# Edits to a helical minibinder against a hemerythrin-like protein

The starting design was a 69-residue minibinder that laid its first helix against a largely helical surface of its target, a hemerythrin-like domain-containing protein from Gammaproteobacteria.

Target sequence: MNAIDFLIREHERVKQRFLDISDESHREETRKKMFNELCMELIRHEKMEHKVWYPHFKNDDRLDDTVRHLLTEEKHAEQAIRQFDDIKTVAAWERKFNKLMDDVIHHAEEEEQKLFPKVRKLLTEEELEQIGKDMRQFKRQYPKDLH

Starting design: GIEELLRRLRGKRRSTRILVALLEDFLERAERNGDPRADEIRRKLDYKEGKLREVRARIAAAERERAAQ

Here is the predicted structure of the unmutated complex.
């Protein structure tokens, strides 16, 4: 599986996780547990992108502004995740959760719409397949539930 | 106050629209692929569309109340 197809599949899994957490049939305790698991997966996904994905494009003049913007969004998402520890009410948690959901989904769509078409013009299928292998190896070495 | 209520309702509208858009995307793919889960996705979409209508009605009512003040 090439890197782009892998990332799109990862983004679909994240969207499904947001839908599941948003299901009002769940108890608050269950939703918070599911959310904490999603946050660990989001951090793992960001670390994979920083180590394996973005370095291929970071110094390319045609992609530099796009990659810088996407990295800024990821930094903001990570900061937002850390701020959940300060939240004391259900209503405040719901508002911050909805804001995070909006931001993460927007980020994934920007990557798919703005970055991936440009990358397909710059990298061969063989290069994308190798990066995809490196991504899977990274995630195998970085446990999703412990870090 | 009424301004805080409107702020909360508009936030709820935004998040509900996002969930509707996600369910629409998943439903389209499920129907195209013959996925048997399409009916469940349709039910979730209908539920969230109902919630979107409810929040829109609450916003309209709050806006009328504000205008009367």
């Amino acid at each position: 599986m090439n890197a782009i197809d892998f990332l799109i599949r990862e983004h679909e899994r994240v969207k499904q996780r947001f839908l599941d957490i948003s299901d009002e049939s769940h108890r608050e305790e269950t939703r918070k547990k599911m959310f904490n698991e999603l946050c660990m997966e989001l951090i793992r996904h960001e670390k994979m992108e920083h180590k394996v994905w973005y370095p291929h494009f970071k110094n390319d003049d045609r992609l530099d502004d796009t990659v810088r913007h996407l990295l800024t969004e990821e930094k903001h998402a990570e900061q937002a995740i850390r701020q959940f520890d300060d939240i004391k009410t259900v209503a405040a948690w719901e508002r911050k959760f909805n804001k995070l959901m909006d931001d993460v989904i927007h980020h994934a769509e920007e990557e798919e719409q703005k970055l991936f078409p440009k990358v397909r013009k710059l990298l061969t299928e063989e290069e994308l397949e190798q990066i995809g292998k490196d991504m899977r190896q990274f995630k195998r070495q970085y446990p999703k539930d412990l870090h | 106050g009424i301004e805080e209520l409107l702020r909360r309702l508009r936030g709820k509208r935004r998040s509900t629209r996002i969930l509707v858009a996600l369910l629409e995307d998943f439903l389209e793919r499920a129907e195209r692929n013959g996925d048997p889960r399409a009916d469940e996705i349709r039910r979730k979409l209908d539920y969230k569309e109902g919630k979107l209508r409810e929040v829109r009605a609450r916003i309209a009512a709050a806006e009328r109340e504000r205008a009367a003040q």

Binder L19, L22, L23 and F26 clustered around target L19. Toward one end of the helix, binder R14, S15 and I18 covered target N98 and D102; toward the other, binder R29 formed a salt bridge with target E12. From the second helix, Y47 hydrogen-bonded to E24 in a target loop. All structures and binding effects are model predictions, and experiments might show otherwise.

## Trial 1: N33D

N33D was predicted to be neutral and was not kept. Neither side chain at this position, late in the first helix, made lasting contact with the target. Binder R8 came to rest against target R95, without evident benefit.

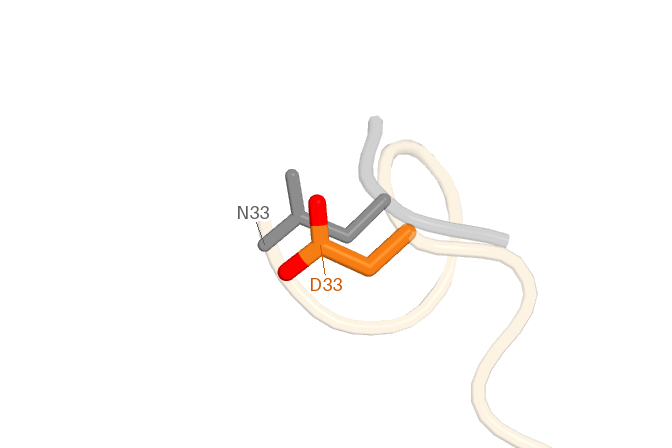
N33D, with the old side chain gray and the new one orange; target residues, blue in the close-ups, are too distant to appear here. Throughout, dashed lines are the polar contacts of just the one model drawn; the text counts only contacts that most of the models share.

## Trial 2: L19Q/L22K

With L19Q/L22K, computed binding went down. Binder L19 had lain against target L19, S22 and M101, and binder L22 against target K15, L19 and I105. The variant could not be placed reliably. Burying an amide and a charge on this largely nonpolar patch was probably costly, although their effects were not separated.

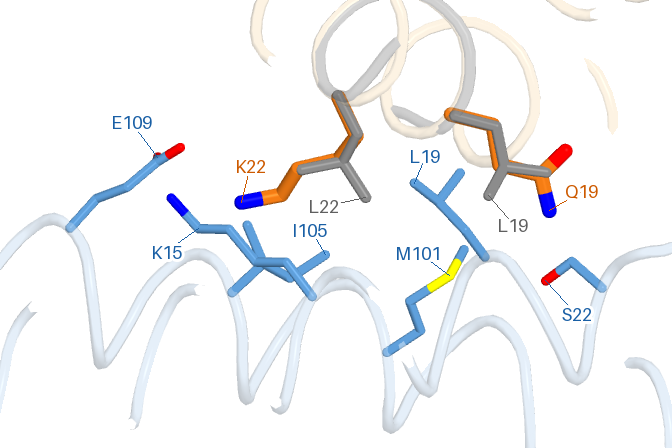
L19Q/L22K laid onto the earlier design's pose, with target K15, L19, S22, M101, I105 and E109.

## Trial 3: S15L

S15L was predicted to be deleterious. The small serine had fitted against target N98, whereas leucine left the binding mode uncertain. The helices may approach too closely here to admit a larger side chain.

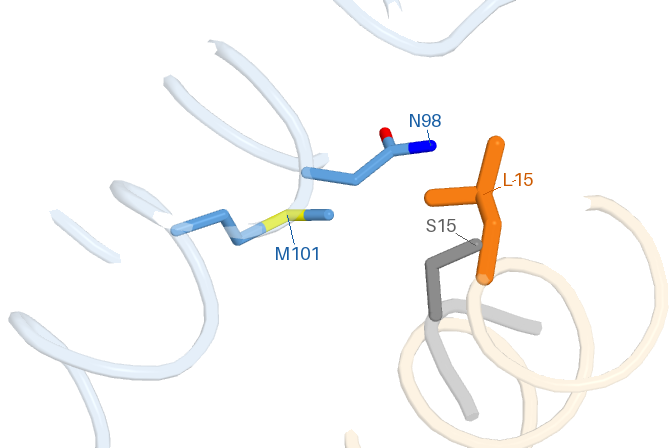
S15L beside target N98 and M101.

## Trial 4: I18K/L22E

The predicted effect of I18K/L22E was negative. Binder I18 had leaned on target D102, with which a lysine could in principle pair, but no dependable complex emerged. Glutamate at position 22 was plausibly a poor partner for target L19 and I105, though either edit could have been responsible.

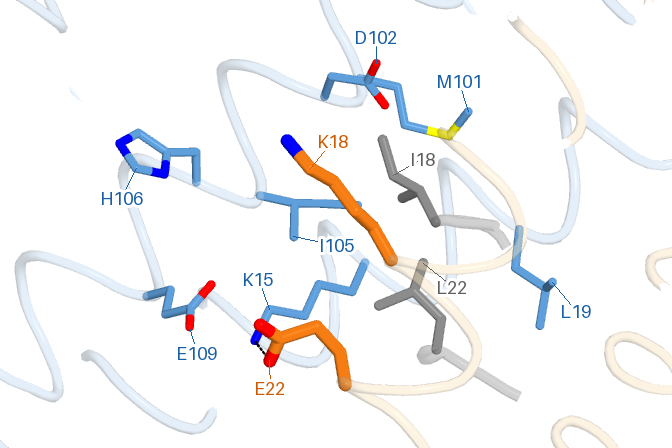
I18K/L22E among target residues including K15, L19, D102 and I105.

## Trial 5: K12Y/F26E

K12Y/F26E was predicted to be harmful. Binder K12 had only grazed target E24, while F26 had covered target Q16 and L19. The variant's placement was uncertain. Exchanging an aromatic ring for a carboxylate near target L19 and the acidic E12 offered a likely explanation, without excluding a role for K12Y.

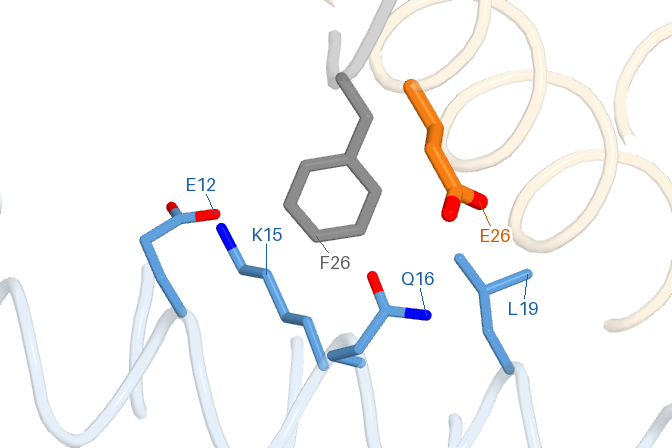
F26E with target E12, K15, Q16 and L19.

## Trial 6: L23Y/R29M

Computed binding fell with L23Y/R29M. Binder L23 had touched target L19, and R29 had paired with target E12. Methionine cannot form that salt bridge, and tyrosine may have been too bulky, but the modelled complex was too uncertain to distinguish these explanations.

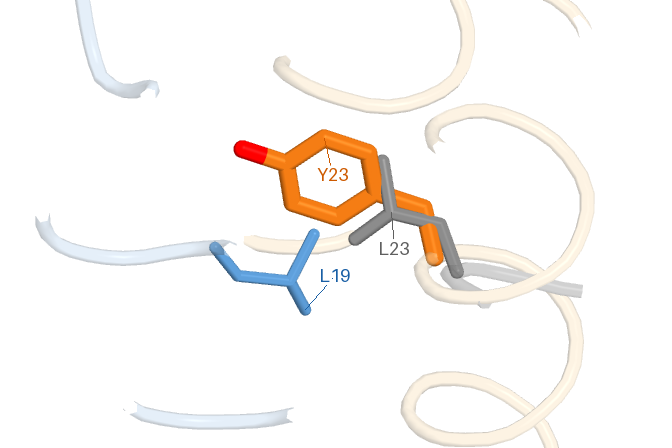
L23Y next to target L19.

## Trial 7: L23F/Y47W

L23F/Y47W was predicted to be deleterious, leaving the starting design as the best design so far. The edits enlarged a side chain touching target L19 and removed the tyrosine that hydrogen-bonded to target E24. No reliable arrangement resulted. Both aromatic replacements of binder L23 had now fared poorly, although neither was tested alone.

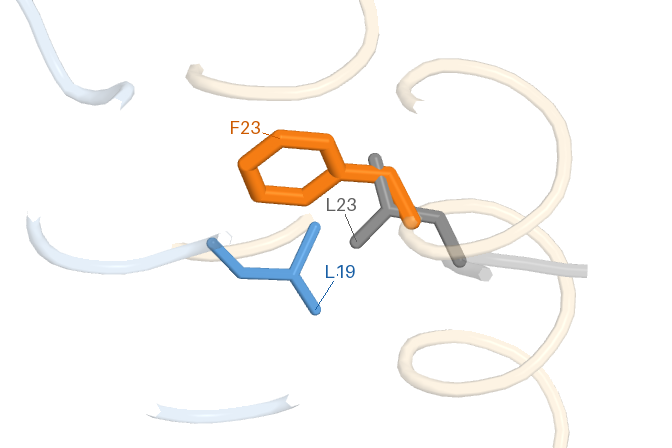
L23F next to target L19.

## Trial 8: L22I

L22I was predicted to be beneficial and was carried forward. Isoleucine met the same target residues as leucine, namely K15, L19 and I105, so the contacts alone did not explain the gain. Unlike the lysine and glutamate tried earlier, it kept the position nonpolar, and its different branching may have fitted the surface more closely.

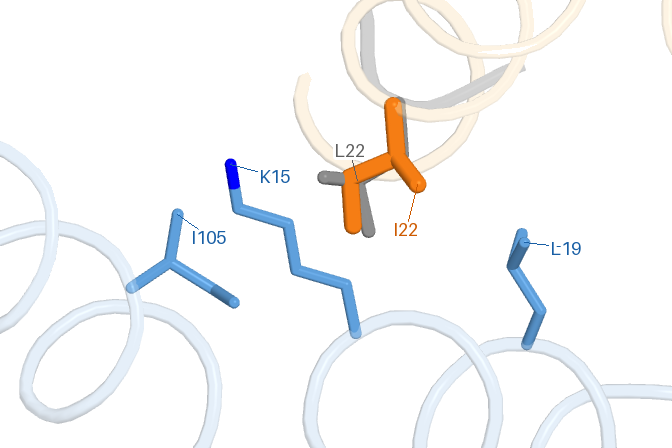
L22I against target K15, L19 and I105.

## Trial 9: A57R

A57R left computed binding about the same and was not retained. This second-helix position had no persistent contact with the target as either alanine or arginine, so the added charge apparently found no partner.

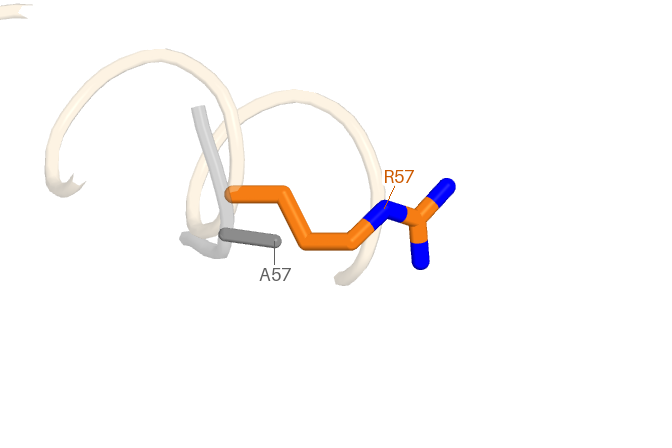
A57R, with no target residue near enough to draw.

## Trial 10: S15G/K51R

The predicted effect of S15G/K51R was positive, and both edits joined L22I in the best design so far. On the second helix, R51 formed a salt bridge with target E24, which lysine had only brushed. G15 touched target N98 and M101 only lightly, but binder G11 gained a backbone hydrogen bond to N98. Binder R14 also settled against target K99, bringing like charges close.

Removing the serine side chain may have let the helix approach more closely, while arginine's broad charged group may have reached the loop more readily. Neither edit could be credited alone.

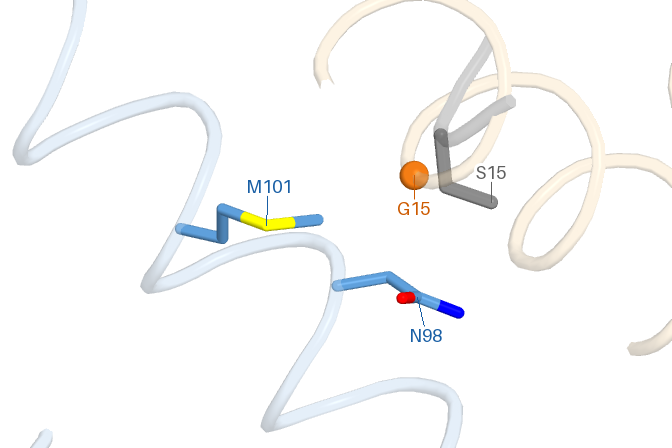
S15G beside target N98 and M101.

## Trial 11: G11Y

G11Y was predicted to be strongly harmful. The tyrosine lay against target R95, but the backbone hydrogen bond to target N98 disappeared, as did the contact between binder R14 and target K99. A bulky ring probably disturbed the close approach that glycine allowed.

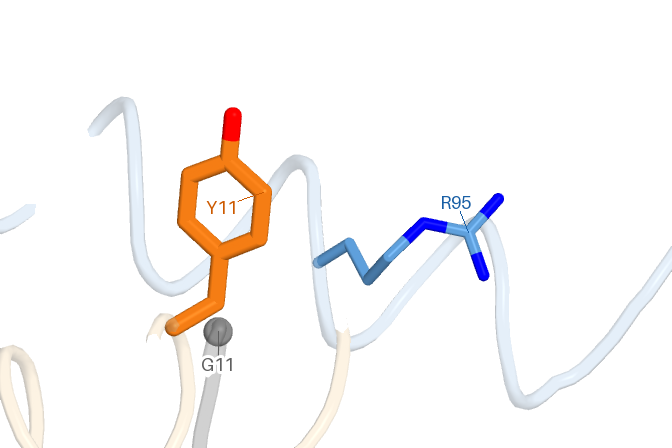
G11Y with target R95.

## Trial 12: E28A

E28A was predicted to be harmless, but offered no gain and was dropped. Although on the first helix, neither glutamate nor alanine engaged the target steadily, suggesting that this position lay off the binding face.

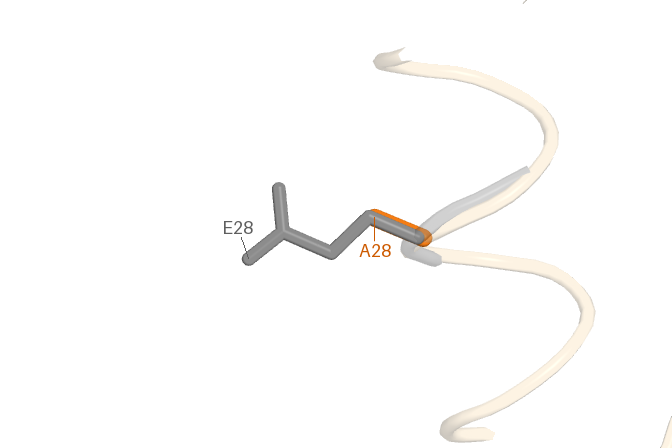
E28A, with no target residue within drawing range.

## Trial 13: K12M/L19A

Computed binding went down sharply with K12M/L19A. Binder position 12 skimmed target N98 both before and after. In contrast, alanine at position 19 gave up the leucine's contacts with target S22 and M101 and scarcely reached target L19. Binder I18 and Y47 also lost their packing against target I105 and E24, respectively. A gap in the hydrophobic center was the likelier cause, although L19A was not isolated.

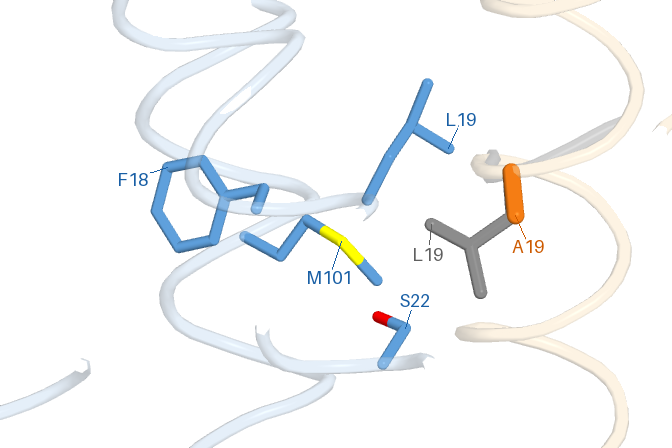
L19A facing target F18, L19, S22 and M101.

## Trial 14: G15D/R51G

G15D/R51G was predicted to be highly deleterious. R51G removed the salt bridge to target E24 and put a flexible residue in the second helix. G15D introduced bulk and negative charge beside target N98 and M101, near the acidic D102. Either could have contributed, and the variant had no trustworthy placement to examine.

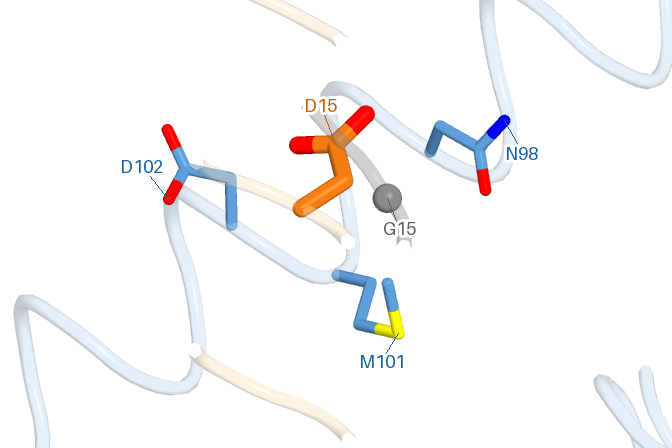
G15D with target N98, M101 and D102.

## Trial 15: R14M/F26W

R14M/F26W had a large negative predicted effect. Methionine lost the arginine's salt bridge to target D102 and merely brushed target N98. Tryptophan kept the contacts with target K15, Q16 and L19 and added a hydrogen bond to E12, but binder I22 and Y47 no longer packed against target L19 and E24, respectively. Both the loss of the D102 contact and crowding by the larger ring were plausible causes.

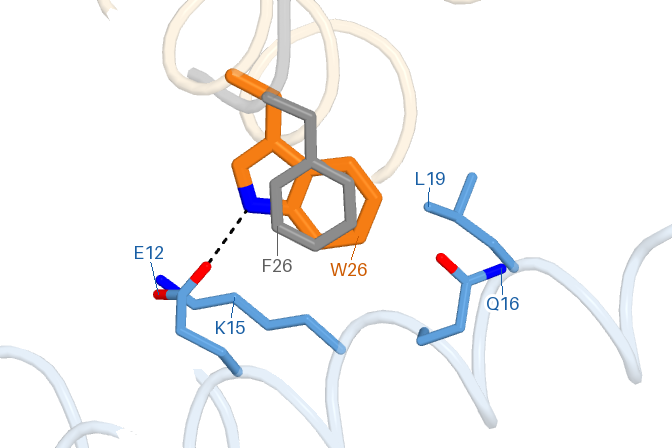
F26W with target E12, K15, Q16 and L19.

## Trial 16: R14Y

R14Y was predicted to be helpful and entered the best design so far. Tyrosine lay across target N98 and D102, replacing the salt bridge to D102 with a hydrogen bond. It probably helped by holding that residue without placing a positive charge beside target K99. The gain came even though binder R29 neared the like-charged target K15, and binder I18 and Y47 lost packing against target I105 and E24.

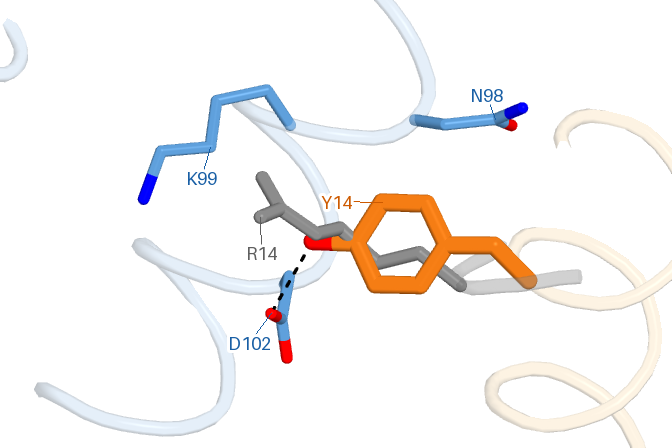
R14Y beside target N98, K99 and D102.

## Trial 17: G11Y/F26W

With G11Y/F26W, computed binding dropped steeply. Binder Y11 met target R95 and this time preserved the backbone hydrogen bond to target N98. Binder W26 again hydrogen-bonded to target E12, while binder D25 lost a salt bridge to target K15. G11Y alone had already been very unfavorable, so the tryptophan's share remained unclear. Preserving the backbone bond was evidently not enough to rescue this variant.

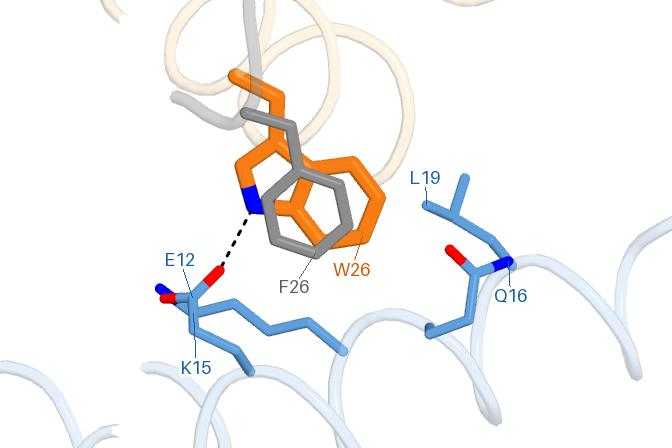
F26W among target E12, K15, Q16 and L19.

## Trial 18: R8D

R8D was predicted to be neutral and was not adopted. Neither residue, early in the first helix, held a stable contact with the target. Binder K12 lost its salt bridge to target E24, and F26 its contact with target E12, suggesting that these peripheral interactions mattered little.

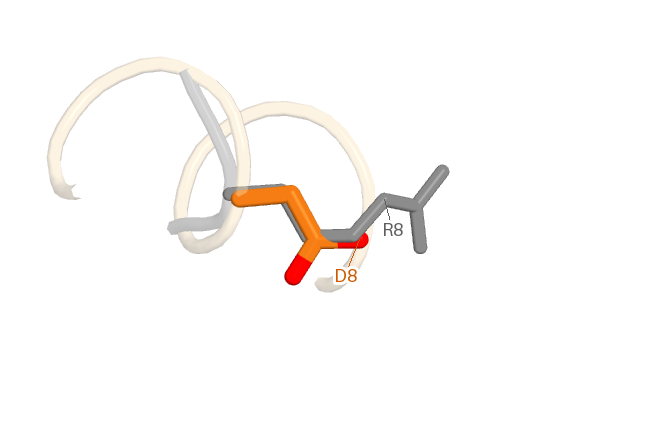
R8D, with no target residue close enough to show.

## Trial 19: Y14Q

Y14Q was predicted to be strongly deleterious. Glutamine hardly reached target D102, losing both the tyrosine's hydrogen bond and its packing across N98 and D102. The salt bridge from binder K12 to target E24 also disappeared. Together with the arginine and methionine variants, this suggested that position 14 needed firm contact with D102, which polarity alone did not supply.

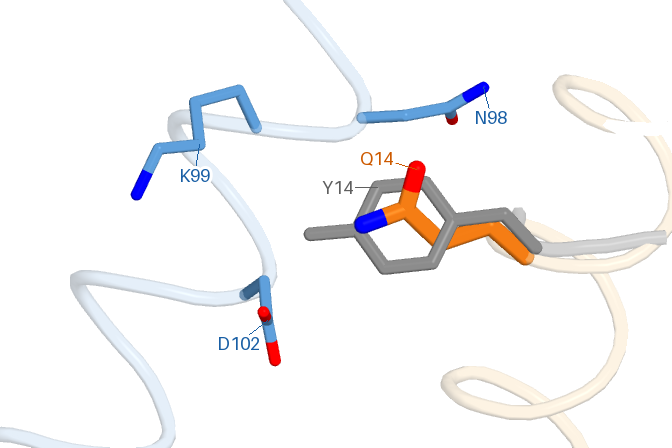
Y14Q beside target N98, K99 and D102.

## The final design: R14Y/S15G/L22I/K51R

The best design overall came from trial 16, and its predicted binding was far better than that of the starting design.

Final design: GIEELLRRLRGKRYGTRILVAILEDFLERAERNGDPRADEIRRKLDYKEGRLREVRARIAAAERERAAQ

Its interface was modelled with confidence. Binder L19, I22, L23 and F26 surrounded target L19, while binder I18 rested on target M101 and D102. At one end, binder G11 and Y14 hydrogen-bonded to target N98 and D102, respectively. At the other, binder D25 paired with target K15, and binder R29 with target E12 and E112. Binder K12, Y47 and R51 converged on target E24.

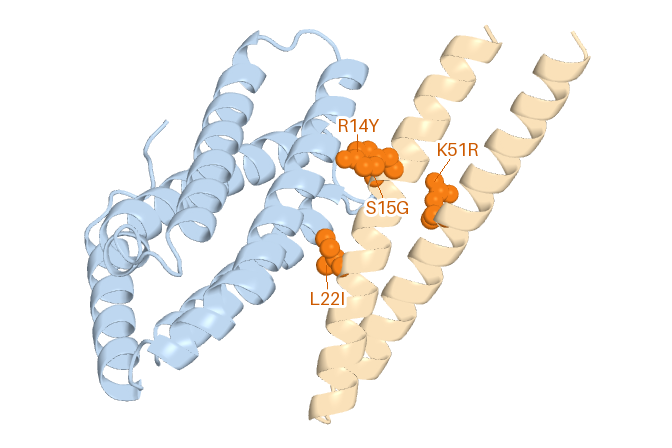
The final complex, with the target pale blue, the binder pale orange and the side chains that differ from the start as orange spheres.

## What the predictions favored

The predictions favored a nonpolar center over target L19, M101 and I105, with leucine at binder position 19 and isoleucine at 22, flanked by I18, L23 and F26. Near target N98, they favored glycine at binder positions 11 and 15. Position 14 did best with tyrosine, which engaged target D102 without a charge next to target K99. Arginine at binder position 51 suited target E24, although its benefit was seen only together with S15G. Edits at the noncontacting binder positions 8, 28, 33 and 57 made little difference.

The clearest things to avoid were bulk at binder positions 11 and 15 and a side chain at 14 that let go of target D102. Paired edits also argued, less directly, against charged, polar or undersized residues in the hydrophobic center and against larger side chains at binder positions 23 and 26.